# Shaping an antibody against a YwqK family antitoxin

A lysine stands next to last in the target sequence, just before a closing phenylalanine. The starting antibody Fv met this lysine with a light-chain aspartate and tyrosine, while its heavy-chain loops lay across neighbouring strands. The target was a toxin-antitoxin system YwqK family antitoxin from Mucilaginibacter sp. PPCGB 2223.

Target: MEGVNTIANHNFNGISRHYFESGKIKSIENIADGKANGEVRNFREDGTIEGVQHYVNGAREGRQVVYFETGKIKVDANYKGGQPDGEVKIYNEDGTLFGIKIYKDGQEMSRQKF

Starting design: VH: EVQLLESGPELVRLGASVKVSCKASGYDFTDSYIYWVKQSHGKSLEWIGYIFVGLGMISYNQKFKGKATLTVDKSSSTAFMHLNSLTSEDSAVYYCAREDFNGDVGGFPEYWGQGTSVTVSS VL: DIVMTQAAPSVPVTPGESVSISCRSSKSLKDINGKNSLYWFLQRPGQSPQLLIYRASNRFSGVPDRFSGSGSGTAFTLRISKVEAEDVGVYYCMQDLEVPLTFGGGTKLDVK

Structure prediction before any mutation:
Amino acid sequence: MEGVNTIANHNFNGISRHYFESGKIKSIENIADGKANGEVRNFREDGTIEGVQHYVNGAREGRQVVYFETGKIKVDANYKGGQPDGEVKIYNEDGTLFGIKIYKDGQEMSRQKF
Amino acid sequence: EVQLLESGPELVRLGASVKVSCKASGYDFTDSYIYWVKQSHGKSLEWIGYIFVGLGMISYNQKFKGKATLTVDKSSSTAFMHLNSLTSEDSAVYYCAREDFNGDVGGFPEYWGQGTSVTVSS
Amino acid sequence: DIVMTQAAPSVPVTPGESVSISCRSSKSLKDINGKNSLYWFLQRPGQSPQLLIYRASNRFSGVPDRFSGSGSGTAFTLRISKVEAEDVGVYYCMQDLEVPLTFGGGTKLDVK
Repeated sequence: MEGVNTIANHNFNGISRHYFESGKIKSIENIADGKANGEVRNFREDGTIEGVQHYVNGAREGRQVVYFETGKIKVDANYKGGQPDGEVKIYNEDGTLFGIKIYKDGQEMSRQKF
Repeated sequence: EVQLLESGPELVRLGASVKVSCKASGYDFTDSYIYWVKQSHGKSLEWIGYIFVGLGMISYNQKFKGKATLTVDKSSSTAFMHLNSLTSEDSAVYYCAREDFNGDVGGFPEYWGQGTSVTVSS
Repeated sequence: DIVMTQAAPSVPVTPGESVSISCRSSKSLKDINGKNSLYWFLQRPGQSPQLLIYRASNRFSGVPDRFSGSGSGTAFTLRISKVEAEDVGVYYCMQDLEVPLTFGGGTKLDVK
């Protein structure tokens, strides 16, 4: 069963919910014209938040976050045009910074470890 | 408990392509980097690239851009490496290796698959 | 690219003796916190590499304490005290300070 959807003229606009076969929530997606546009939240099957992404016209754009099962930030990445671009901050489970990688056009250009 | 099981040996012809698989178990596949490493007979190890499974972030050694393509299938917990346009220089053992995302060890593969031998014959 | 050099391609050793294996880098491996991005691996005959030492001097889980790493900057040493027959294989150093990640050429420990 798909989640609750807002009725749109020819293309879906609104919130789309997807579920694991277990019935647990897998993702909550903002949709415009049938494509991800705005915030998307993803969950692990145990109910913990896996990540929060941002989309423009179906492509990842801006901040992308992956979480530890504890809810602390694991990766805080920047995307442009569906690819990593800019800083990617990588954290230890205790919340301290592990490292920073710099991406350009989807390719790691440099890294700094702490 | 952590295991990386690679696909079996490959004997392939010049100019063909090959796909090596690396099935992960014993941990959350999305919590890791998967590295690929080449070892030619009688030579040292060469890093090919990595993929961070959680976001699909890829980095290639420039030497292998265009030769190797890294992908993952999250549903099967399997990483793949495609090698195209094979030559005798591509004959090697190919390892996948997991980097656990953890601050104590930090940024290198600590668990390795058993290796996949690829032999390119004329 | 950072070049990793292991000057000795092999070292003969008798069980019970101690041995040191050297590794040099073309550039300092110290990160911003002064930690060395240098790793040691053992590849036993017919096996995949296994991690021994991370960040120059830290033993990985399950590695016997007869293995120790030392050094800083551009020069590093793996020491094996009281070598055992099972220590036979090729030892590699590796850096992950910069991409591409690079390995040394390896040093074969020939245990008699």

Every structure and binding effect described here was computed, not measured. Residues are numbered sequentially along each chain, rather than by an antibody convention. Each variant was made from the best design so far and compared with it.

## 1. Heavy-chain Phe52→Tyr

Heavy-chain Phe52→Tyr, in CDR-H2, came out ahead in the prediction and was kept. Both rings rested against the target's Val75. The added hydroxyl found no evident partner on the target, so the contacts leave the gain unexplained.

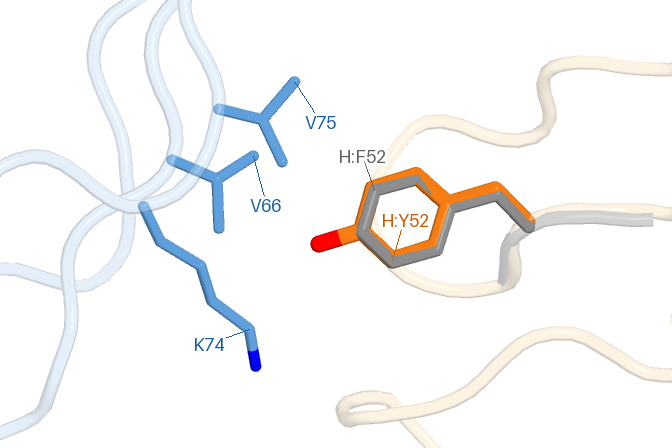
Heavy-chain Phe52→Tyr, with the old side chain in gray, the new one in orange, and target Val66, Lys74 and Val75 in blue. These views use one predicted model apiece and draw its polar contacts as dashes; some don't hold up in repeat predictions, and the text doesn't count them.

## 2. Light-chain Asn33→Arg

Light-chain Asn33→Arg, in CDR-L1, ranked lower and was dropped. Arginine retained asparagine's contact with target Phe114 and added a hydrogen bond to the backbone of Lys113. Bringing a long, positive side chain toward that lysine may have cost more than the bond returned.

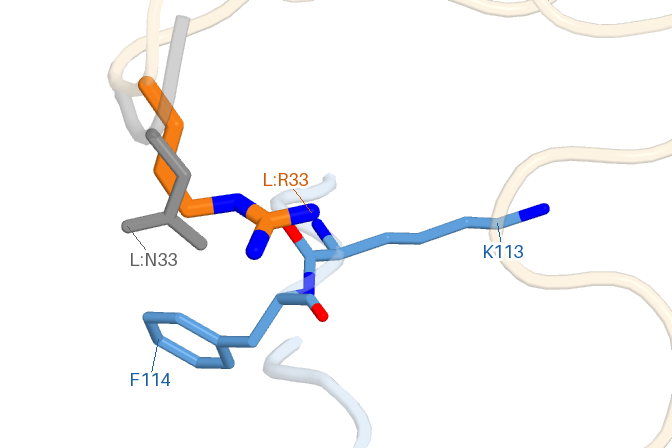
Light-chain Asn33→Arg beside target Lys113 and Phe114.

## 3. Heavy-chain Leu55→Pro

With heavy-chain Leu55→Pro, in CDR-H2, the antibody was far less likely to bind, by the model, and leucine stayed. Leucine had lain against target Gln64 and Val66, its backbone hydrogen-bonded to Arg60 and Tyr79. The variant could not be placed reliably on the target. Proline restricts backbone shape and lacks an amide hydrogen, so it plausibly disrupted this arrangement.

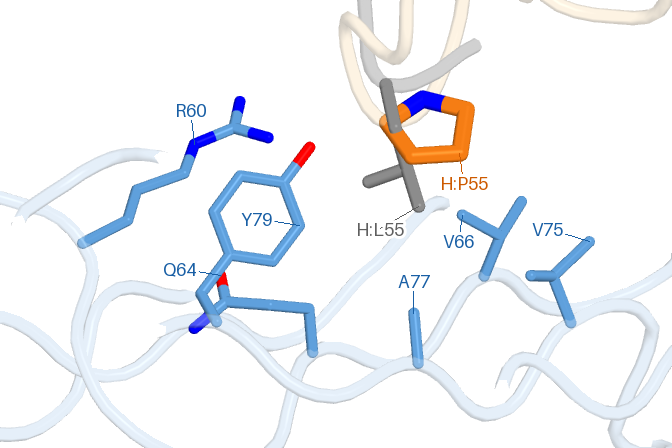
Heavy-chain Leu55→Pro among target Arg60, Gln64, Val66, Val75, Ala77 and Tyr79.

## 4. Light-chain Asp31→Ser

Light-chain Asp31→Ser, in CDR-L1, was predicted to be helpful and was carried forward. Despite its complementary charge, aspartate had only grazed target Lys113. Serine settled against Lys113 and Phe114 and hydrogen-bonded to the latter's backbone, while neighbouring light-chain Ile32 gained a backbone-to-backbone bond with Lys113. A small, neutral residue apparently let the loop approach more closely.

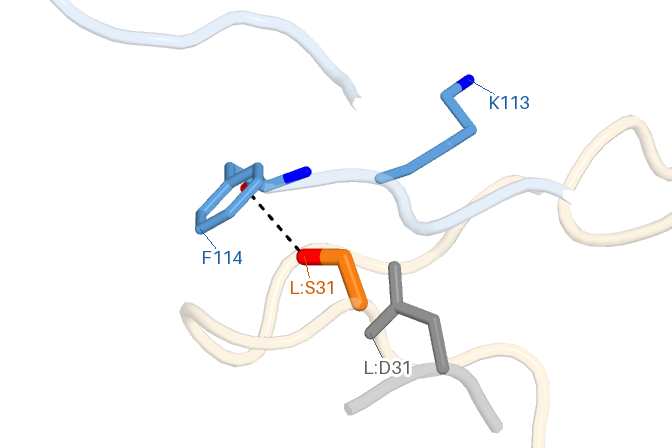
Light-chain Asp31→Ser beside target Lys113 and Phe114.

## 5. Heavy-chain Gly106→Phe and light-chain Leu97→Ile

Heavy-chain Gly106→Phe in CDR-H3 and light-chain Leu97→Ile in CDR-L3 together ranked higher, and both were retained. The new ring leaned on target Phe98, which glycine had scarcely reached. Isoleucine pressed against target Lys113, where leucine had only brushed it and Arg111. Either fuller contact could have helped, but neither mutation was tested alone.

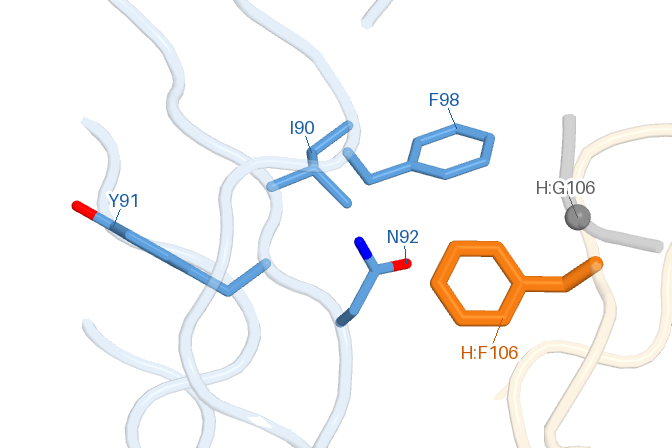
Heavy-chain Gly106→Phe near target Ile90, Tyr91, Asn92 and Phe98.

## 6. Light-chain Lys35→Ser

The CDR-L1 mutation light-chain Lys35→Ser came out far behind in the prediction and was discarded. Lysine had made only glancing contact with target Phe114, and serine made no lasting contact at all. So small a loss does not account for so large a drop.

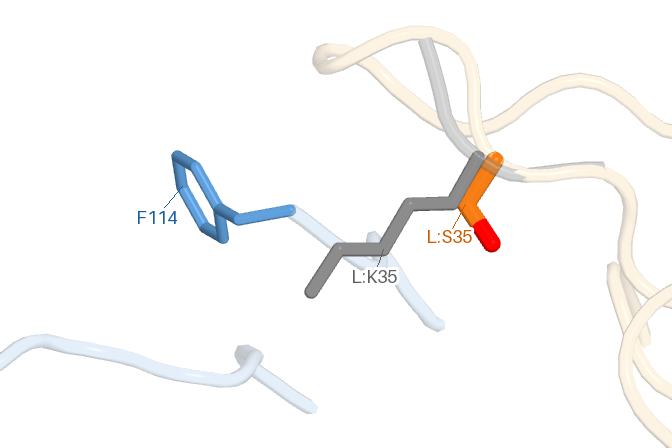
Light-chain Lys35→Ser near target Phe114.

## 7. Heavy-chain Ser59→Arg

Heavy-chain Ser59→Arg, in CDR-H2, was predicted to be very harmful, so serine remained. It had sat against target Glu108 and hydrogen-bonded to it. Arginine could in principle form a salt bridge there, yet the model found no dependable arrangement of the complex. The space was probably too tight for it.

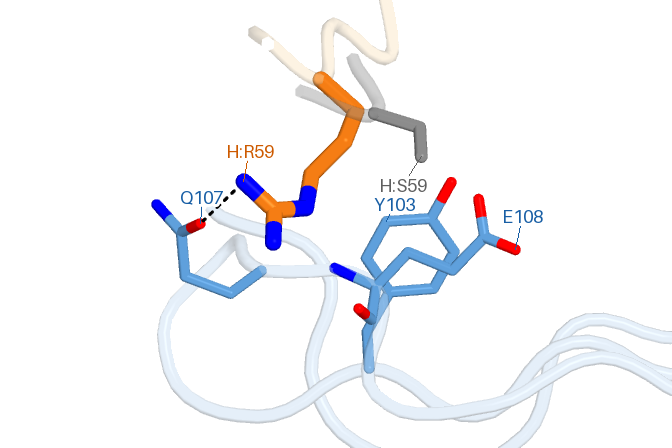
Heavy-chain Ser59→Arg beside target Tyr103, Gln107 and Glu108.

## 8. Heavy-chain Tyr50→Leu and Leu55→Met

Combining heavy-chain Tyr50→Leu and Leu55→Met, both in CDR-H2, gave a variant that ranked lower, and neither was kept. Tyrosine had hydrogen-bonded to target Lys101 and Glu108, whereas leucine merely skimmed Arg111. Methionine preserved the contacts with target Gln64 and Val66 and extended to Val75 and the Tyr79 residue, but lost the backbone bond to Arg60. The missing hydrogen bonds are a plausible cause, though the two mutations cannot be judged separately.

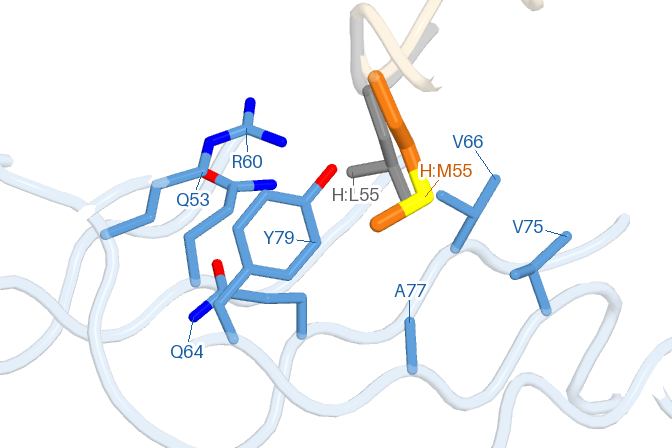
Heavy-chain Leu55→Met among target Gln53, Arg60, Gln64, Val66, Val75, Ala77 and Tyr79.

## 9. Heavy-chain Phe101→Trp

Heavy-chain Phe101→Trp, in CDR-H3, left the antibody less likely to bind, by the model, and was set aside. Phenylalanine had nestled against target Lys74, Val75 and Ile90, with a backbone hydrogen bond to Lys74. Tryptophan touched the same residues and reached Phe68 too, but lost that bond. Its larger ring may have nudged the backbone out of position.

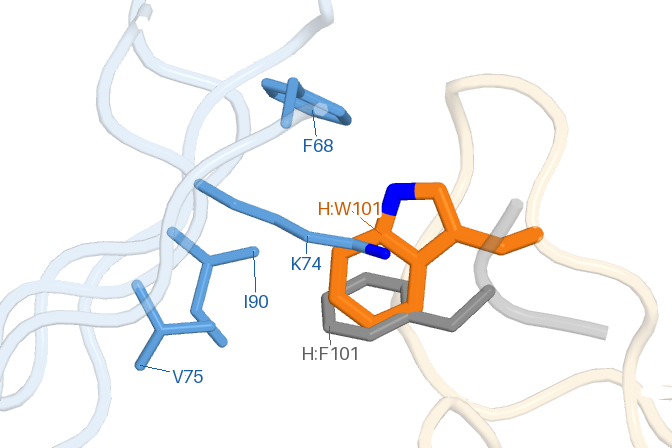
Heavy-chain Phe101→Trp among target Phe68, Lys74, Val75 and Ile90.

## 10. Light-chain Ser37→Phe

The prediction put light-chain Ser37→Phe, in CDR-L1, ahead, and it joined the best design so far. Serine had hydrogen-bonded to target Lys113, whereas phenylalanine lay against both Lys113 and Phe98. Light-chain Tyr39 also lost its bond to that lysine. An aromatic ring can cover a lysine's long hydrocarbon stem as well as another ring, which may have outweighed the lost bonds.

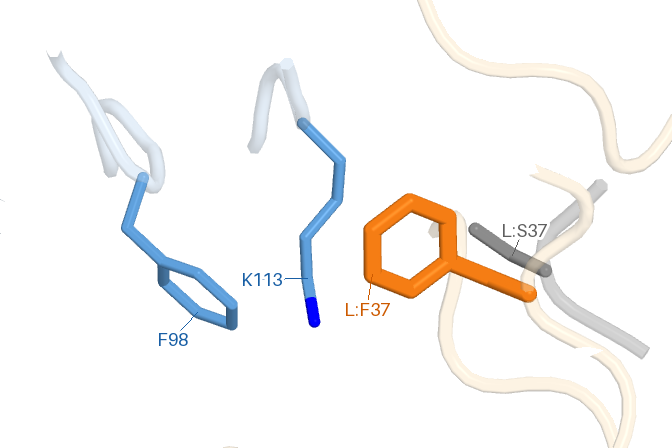
Light-chain Ser37→Phe beside target Phe98 and Lys113.

## 11. Heavy-chain Gly107→Asp

Heavy-chain Gly107→Asp, in CDR-H3, was predicted to be harmful and went no further. Glycine had lightly touched target Phe98 and Lys113. Aspartate kept only the faint contact with Lys113 and formed no salt bridge. It may have paid the cost of shedding water without gaining a partner.

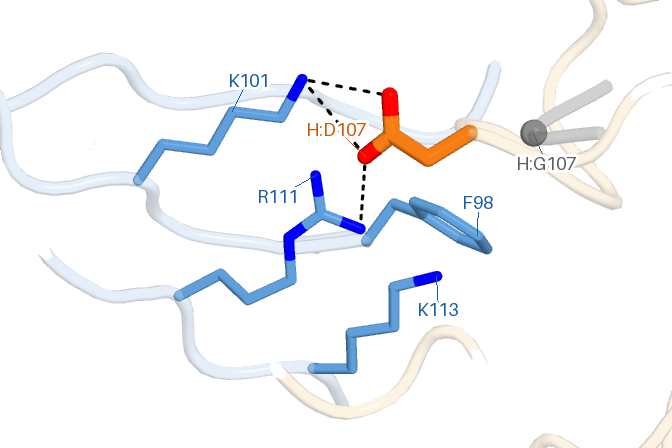
Heavy-chain Gly107→Asp near target Phe98, Lys101, Arg111 and Lys113.

## 12. Light-chain Ser31→Phe

Light-chain Ser31→Phe ranked far lower, and serine was retained. Serine had fitted against target Lys113 and Phe114, bonding to the Phe114 backbone; with phenylalanine, the modelled complex became uncertain. Together with the earlier aspartate, this suggests that the position suits a small, uncharged, polar side chain.

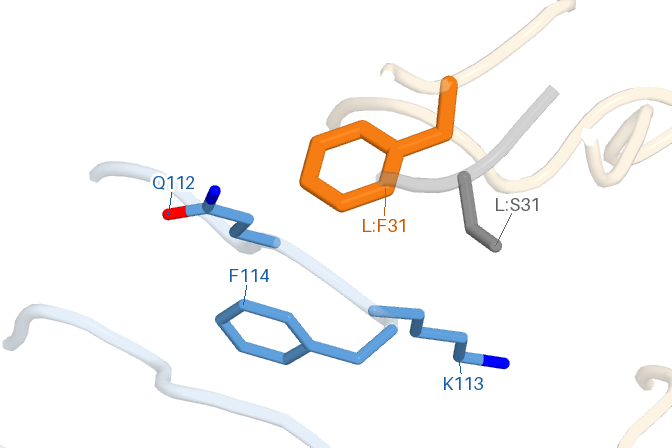
Light-chain Ser31→Phe beside target Gln112, Lys113 and Phe114.

## 13. Heavy-chain Phe101→Leu

Heavy-chain Phe101→Leu fell far behind in the prediction and was not adopted. Of phenylalanine's contacts with target Lys74, Val75 and Ile90, leucine retained just a trace of that with Val75, and the backbone bond to Lys74 disappeared. Since tryptophan also ranked lower, this patch seems to favor phenylalanine's particular size and shape.

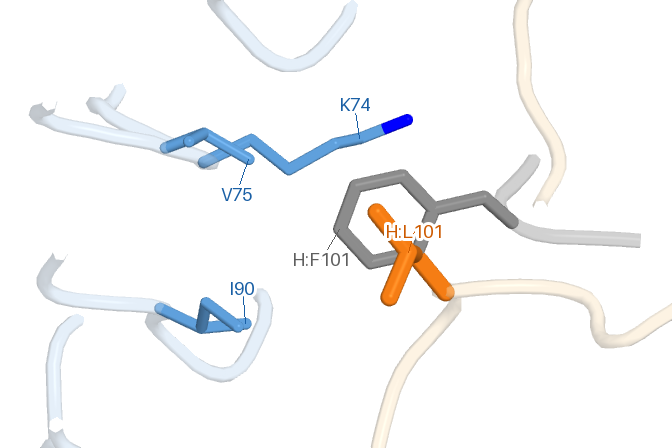
Heavy-chain Phe101→Leu beside target Lys74, Val75 and Ile90.

## 14. Heavy-chain Gly54→Leu

Heavy-chain Gly54→Leu, in CDR-H2, made binding more likely, by the model, and was kept. Glycine had hardly met target Arg60. Leucine formed a backbone hydrogen bond to it and laid its side chain against target Glu50 and Val66, probably covering surface that glycine had left open.

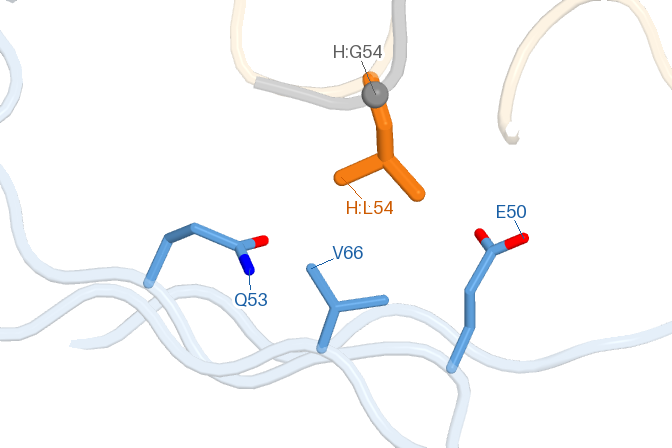
Heavy-chain Gly54→Leu near target Glu50, Gln53 and Val66.

## The resulting design

The last variant was the best overall, ranking far above the starting design with a confidently predicted interface. It carried heavy-chain Phe52→Tyr, Gly54→Leu and Gly106→Phe, and light-chain Asp31→Ser, Ser37→Phe and Leu97→Ile.

Final design: VH: EVQLLESGPELVRLGASVKVSCKASGYDFTDSYIYWVKQSHGKSLEWIGYIYVLLGMISYNQKFKGKATLTVDKSSSTAFMHLNSLTSEDSAVYYCAREDFNGDVFGFPEYWGQGTSVTVSS VL: DIVMTQAAPSVPVTPGESVSISCRSSKSLKSINGKNFLYWFLQRPGQSPQLLIYRASNRFSGVPDRFSGSGSGTAFTLRISKVEAEDVGVYYCMQDIEVPLTFGGGTKLDVK

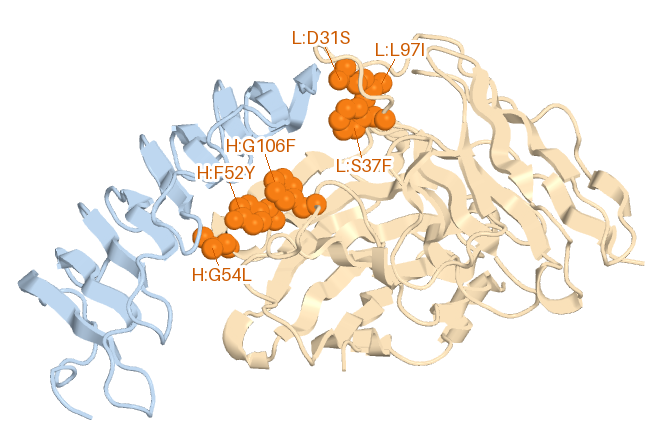
The whole final complex, with the target in pale blue, the antibody in pale orange, and side chains that differ from the start as orange spheres.

## What this target wants from a binder

The predictions favor hydrophobic cover across the target's strands: heavy-chain Leu54 and Leu55 around Val66, Tyr52 against Val75, and Phe101 against Lys74, Val75 and Ile90. Target Phe98 was met by light-chain Phe37 and heavy-chain Phe106, although the latter was introduced only as part of a pair.

At the target's Lys113 and Phe114, they favor a close fit, with small, polar light-chain Ser31 bonding to the backbone, Phe37 and Ile97 flanking the lysine, and Asp96 supplying its salt bridge. Target Glu108 appears best served by the hydroxyls of heavy-chain Tyr50 and Ser59.

The predictions argue against proline at heavy-chain 55, bulk at heavy-chain 59 or light-chain 31, and either tryptophan or leucine at heavy-chain 101. They also favor keeping light-chain Lys35, for reasons the contacts do not reveal. Adding charge was unrewarding at light-chain 33 and heavy-chain 59 and 107, even where an opposite charge lay nearby on the target.